# Side-chain replacements in a minibinder against a HigB family toxin

The target is a type II toxin-antitoxin system HigB family toxin.

Target sequence: MRLIGAQKLIKFAAEHADAGKQLSAWQKTVKAVDWNTSADVLNTFRNAKIIKGHRARFKIVGNKYRLIVEIDYEAKVVEVRFVGPHSEYDAIDATTV

Starting binder sequence: QSPPERVAELVASGKLSERERAFWAEIFKEARANGVDSPENLGIIADMFVLELEQIIEEKANQ

Predicted structure:
């Protein structure tokens, strides 16, 4: 998949020492996969959650951080919409961020 | 070689915009300010940045 908005991941890794390794691994995995459906997302990341509006949420460092993407399966694009602490995730709308 | 050395090579290639170079400089400064400046952490951050730069360079070549 083509990844857009990875600047959010890089910035977050520079702010949180414990996040960088898993964000880097996530980035590499997403760039290497070819997703056609949400089932493919779950096959790649079994702990992901599919969200309404062609979105998925991922956990980074256990339950500590949340990563939200929007996925265009036709264009093969993954766009980073949010990365942050779980408490910030609870305050946002995952379908519209 | 190392991810910071790969960033230096990409910068020297002349294929990066001023904004892309400025972003890396800002990220390195922020990592130091946040105490995320171990060789391992800087290496991880640089590797993430190299992957994005390579994508940008590849996309420009295909336009």

Structures and outcomes alike are computed predictions, not laboratory measurements.

## Around target A14

The double replacement N41→Y and I45→T is predicted to be unfavorable for binding. On binder helix 3, Y41 rests against target A17, which N41 only grazes. T45 keeps the contacts of I45 with target A13 and A14, but binder A31 loses target A14. A hydroxyl may suit these alanines poorly, although the tyrosine could also be responsible. The starting design remains the parent, the best design so far.

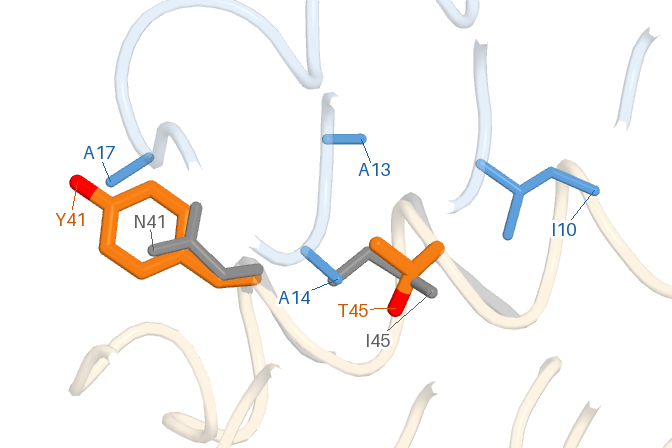
I45→T and N41→Y beside target I10, A13, A14 and A17, with old side chains gray, new ones orange and target residues blue. Here and below, any dashes link polar atoms that lie close in one sampled model; the text goes by what most predictions agree on, which may be fewer bonds.

Compared with the parent, E30→D with V36→K produces looser predicted binding. On binder helix 2, the shorter D30 gives up the salt bridge to target K11. In the following loop, V36 lies against target A14, H16 and A17, whereas K36 meets A14 and E15. Either change could account for the decline.

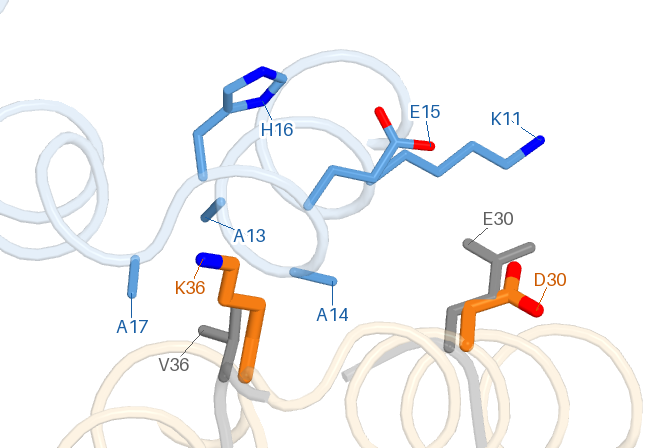
V36→K and E30→D with target K11 and A13 through A17.

The I45→V variant is expected to keep the affinity of the parent. Valine still covers target A13 and A14, so the extra carbon of isoleucine appears dispensable. A tie leaves the parent unchanged.

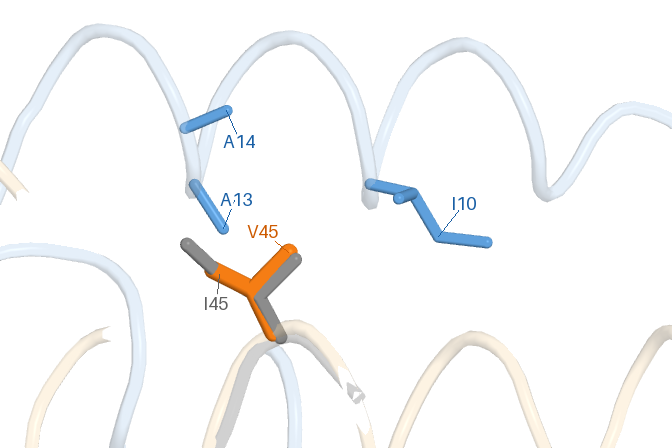
I45→V beside target I10, A13 and A14.

## Along binder helix 3

Given E40→R and Q55→K, the variant is expected to fall short of the parent in binding the target. Binder Q55 forms hydrogen bonds with target K31 and the backbone of target L3. K55 loses these and sits near target R2, which no longer pairs with binder E59. Binder position 40, previously without a lasting contact, now brings arginine near target K21. Repulsion between positive charges is plausible at both sites.

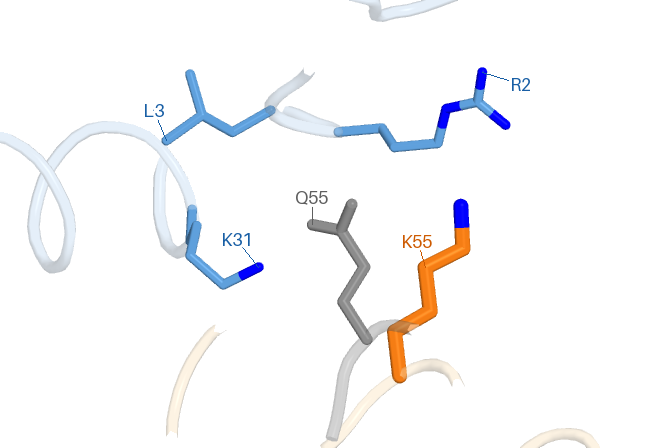
Q55→K with target R2, L3 and K31.

F49→I is predicted to be favorable for binding. Both side chains contact target I10, but their neighbors adjust: binder W24 gains target Q7 and I10, while binder F23 loses I10. The smaller, branched residue may let the helices settle more comfortably around this hydrophobic spot. This variant becomes the parent.

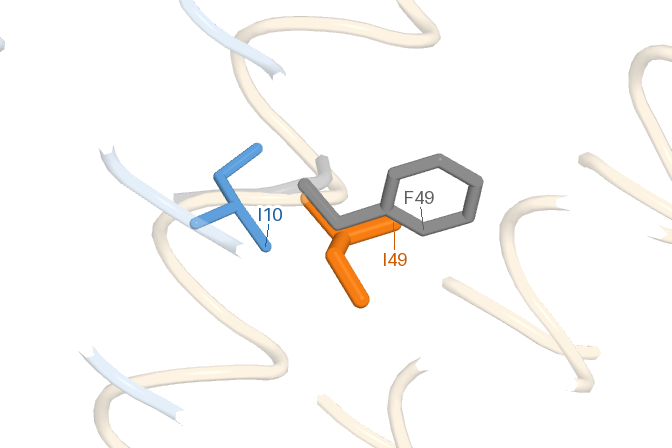
F49→I beside target I10.

Combining I45→V with E59→M produces modelled binding equivalent to the parent's. V45 retains target A13 but not A14. M59 still lies along target R2 without the salt bridge, and a new bridge appears between binder E40 and target K21, perhaps in compensation.

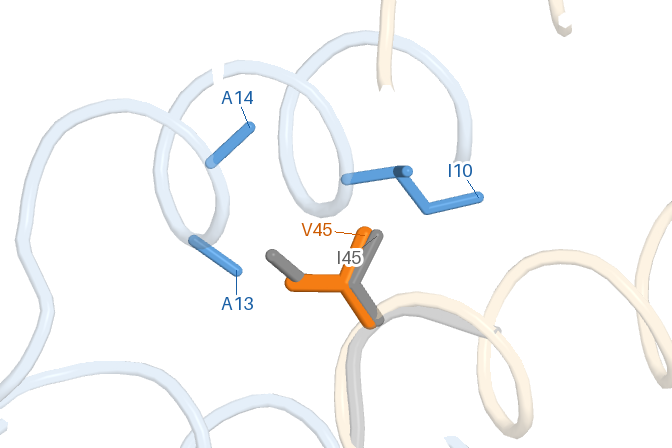
I45→V with target I10, A13 and A14.

The variant carrying S2→T and L51→V is predicted to retain the parent's affinity. Binder position 2, in a loop, has no stable target contact with either residue. L51 touches target Q27, K28 and K31, and the shorter valine gives up K28 at no evident cost.

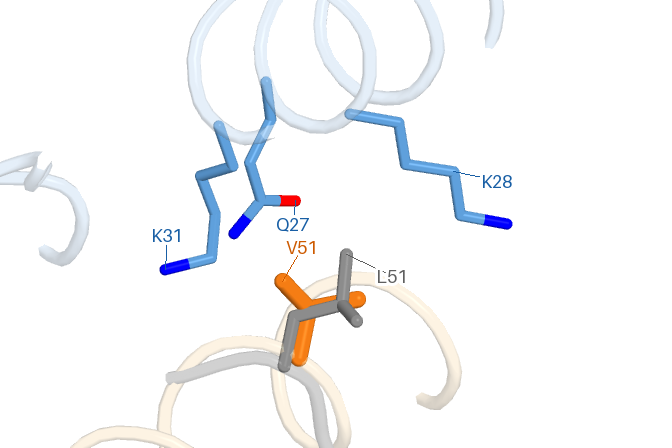
L51→V beside target Q27, K28 and K31.

## The surface from target I10 to A17

With W24→P and I45→R, the variant is expected to surpass the parent in binding. P24, in binder helix 2, loses the tryptophan's contacts with target Q7 and I10, while binder F23 returns to I10. R45 keeps target A14 but not A13. These changes are mostly losses and do not readily explain the gain, particularly as proline usually strains a helix. Both replacements pass into the new parent.

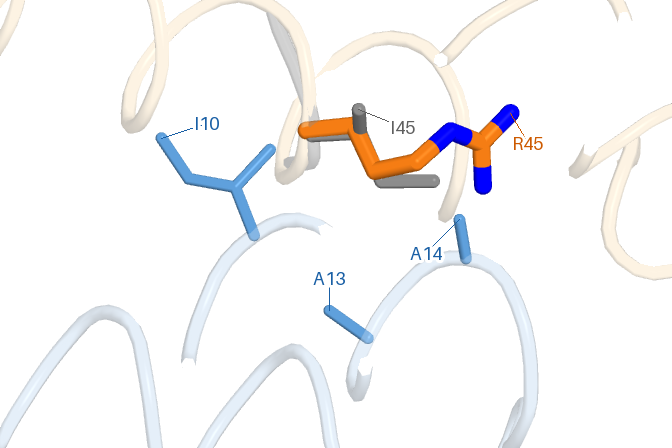
I45→R with target I10, A13 and A14.

Together, V36→I and I49→F are computed to be unfavorable for binding. In the binder loop, I36 keeps target E15, H16 and A17 but loses A14. F49 still touches target I10, yet binder F23 and I27 no longer do. The ring may crowd its neighbors, in keeping with the earlier preference for I49, although the loop replacement may contribute.

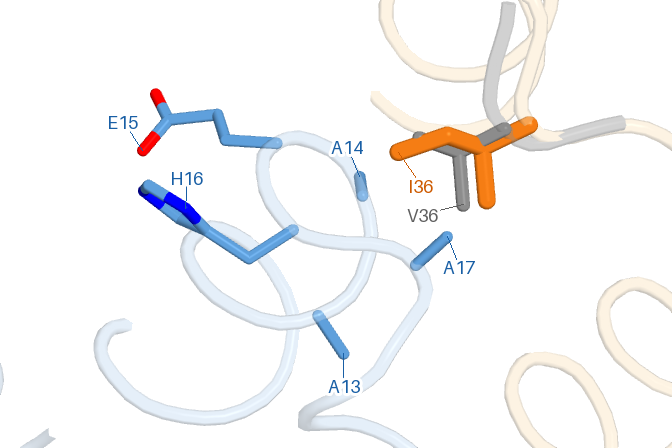
V36→I beside target A13 through A17.

## The central contacts and their flanks

Relative to the parent, N41→L with E52→Q produces far looser predicted binding. In the parent's helix 3, N41 brushes target A17 and E52 lies against target I10. The variant cannot be placed reliably on the target, so there are no new contacts to explain the decline or assign it to either replacement.

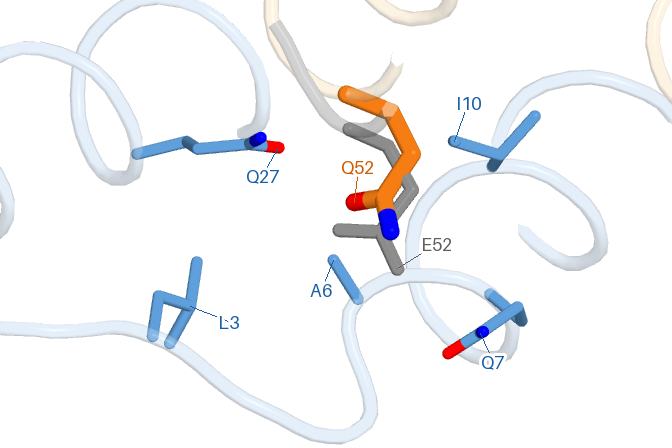
E52→Q with target L3, A6, Q7, I10 and Q27.

The M48→D and Q55→Y variant is predicted to lose much of its affinity. Its position on the target is also uncertain, but the parent suggests a reason. Binder M48 nestles among target L9, I10, A13, L23 and S24, a largely nonpolar site where a short, charged aspartate would be costly to bury. Tyrosine may also disrupt the hydrogen bonds from binder Q55 to target L3 and K31.

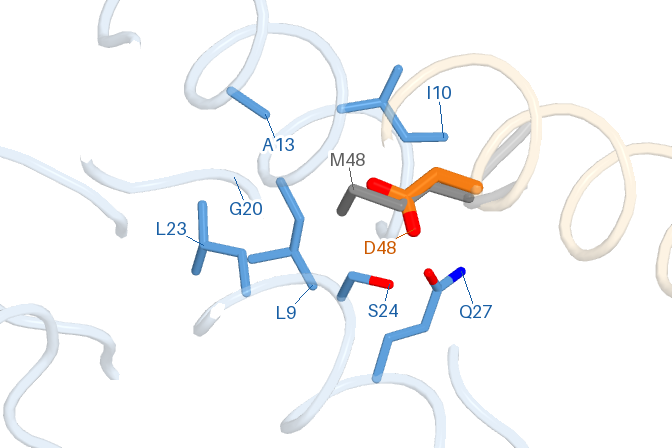
M48→D, with the variant laid onto the parent's pose, among target L9, I10, A13, L23, S24 and Q27.

Given I27→M and I44→V, the variant is expected to equal the parent in binding. On binder helix 2, methionine preserves the contacts with target I10 and K11. On helix 3, valine keeps target G20 but loses K21. Both replacements remain hydrophobic, which may be why they are tolerated.

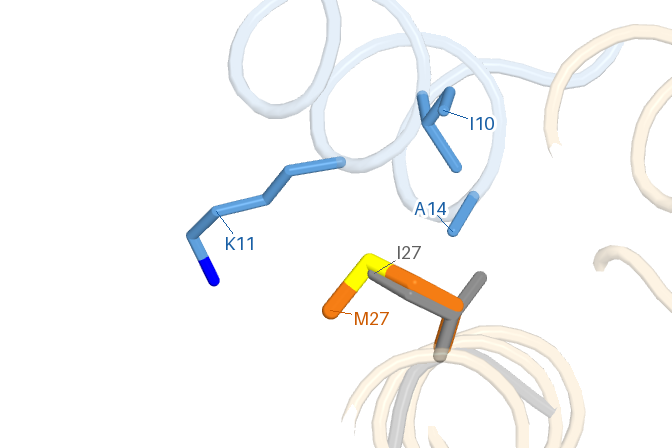
I27→M beside target I10, K11 and A14.

## The charged rim

The pair E52→K and E59→D is predicted to be strongly unfavorable for binding. The binder adopts a different pose, in which neither new residue holds a contact. The packing of E52 on target I10 and the salt bridge from E59 to target R2 both disappear. Reversing one charge and shortening another side chain plausibly suits this basic surface poorly, but the two effects cannot be separated.

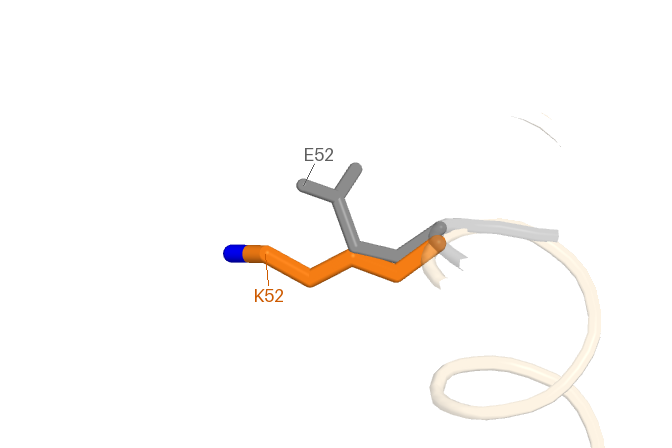
E52→K, with the parent binder laid onto the variant's pose and no target residue near enough to draw.

D47→S in binder helix 3 produces computed binding equivalent to the parent's. Serine loses the salt bridge to target K28 and finds no other partner. Surface ion pairs compete with water, and this one appears to contribute little.

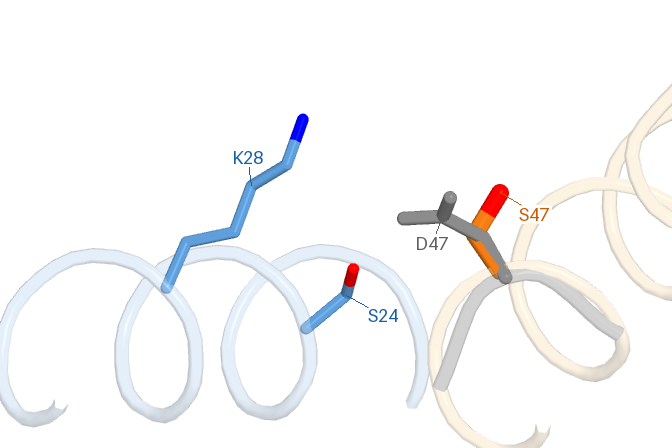
D47→S with target S24 and K28.

The E30→K and E52→S variant is expected to keep the parent's affinity. Binder E30 pairs with target K11 but lies near the like charge of target E15. K30 instead pairs with E15 and rests on target A14. S52 only skims target A6, I10 and Q27. Glutamate at binder position 52 is therefore not indispensable, though a gain at one site could mask a loss at the other.

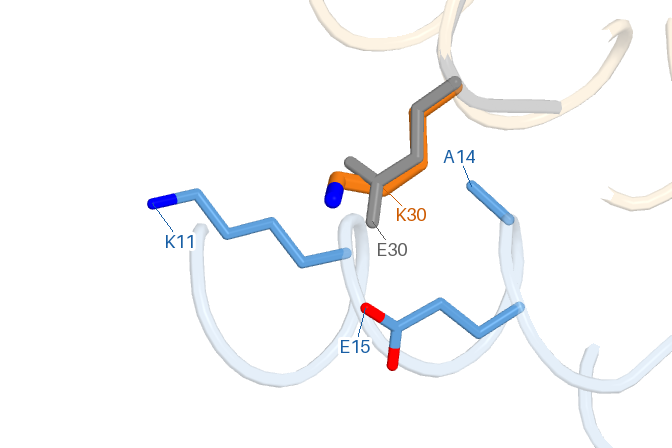
E30→K beside target K11, A14 and E15.

Given E30→I and R45→I, the variant is expected to bind more tightly than the parent. I30 exchanges the mixed attraction and repulsion of glutamate for packing against target K11 and A14, while the restored I45 covers target A13 as well as A14. Nonpolar coverage of this patch seems to outweigh losing both the salt bridge and a hydrogen bond from binder N34 to the target A14 backbone. Neither replacement can be credited alone, and both are carried forward.

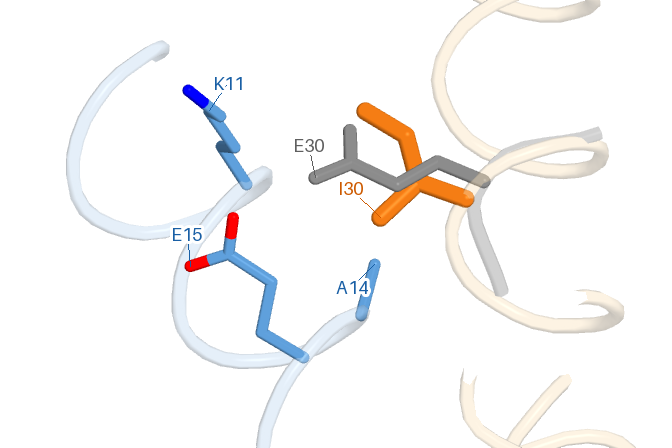
E30→I beside target K11, A14 and E15.

I44→Y is predicted to be neutral for binding. Tyrosine keeps target G20 and K21 and extends to S24, while binder M48 loses target A13. The larger side chain brings no net benefit, and I44 stays.

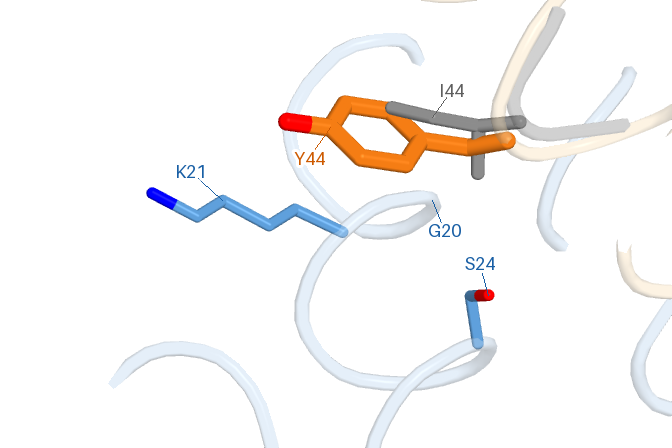
I44→Y with target G20, K21 and S24.

## The whole interface

The best design carries W24→P, E30→I and F49→I, with position 45 back at its original isoleucine. Its predicted binding is far better than that of the starting design.

Final binder sequence: QSPPERVAELVASGKLSERERAFPAEIFKIARANGVDSPENLGIIADMIVLELEQIIEEKANQ

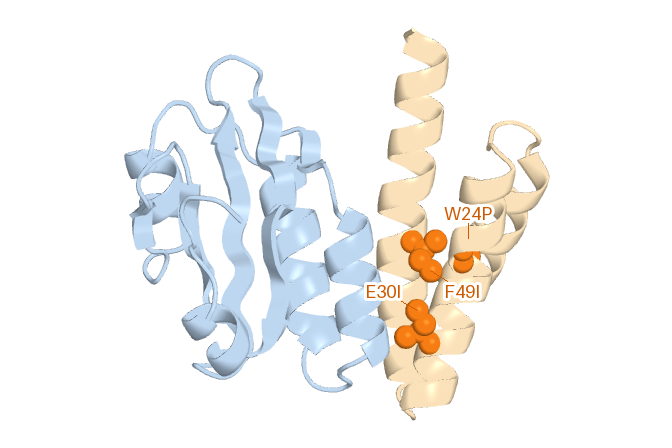
The final complex, with the target pale blue, the binder pale orange and side chains that differ from the start as orange spheres.

The predictions favor a hydrophobic binder face over target I10, A13 and A14. Binder M48 sits at its center, F23, I27 and I49 surround target I10, and I30, A31, V36 and I45 cover the alanine patch. The clearest single preference is isoleucine over phenylalanine at position 49. Toward the edge, the favored binder keeps Q55 for hydrogen bonds to target L3 and K31, and a long side chain at 59, glutamate or methionine, against target R2.

Binder position 44 tolerates valine or tyrosine, 45 and 51 tolerate valine, and 47 does not need its charge. The predictions disfavor aspartate at 48, lysine at 36, tyrosine or leucine at 41, glutamine or lysine at 52, and positive charges facing target R2 and K21. Each of these warnings comes from a double replacement, so the partner may share or carry the cost.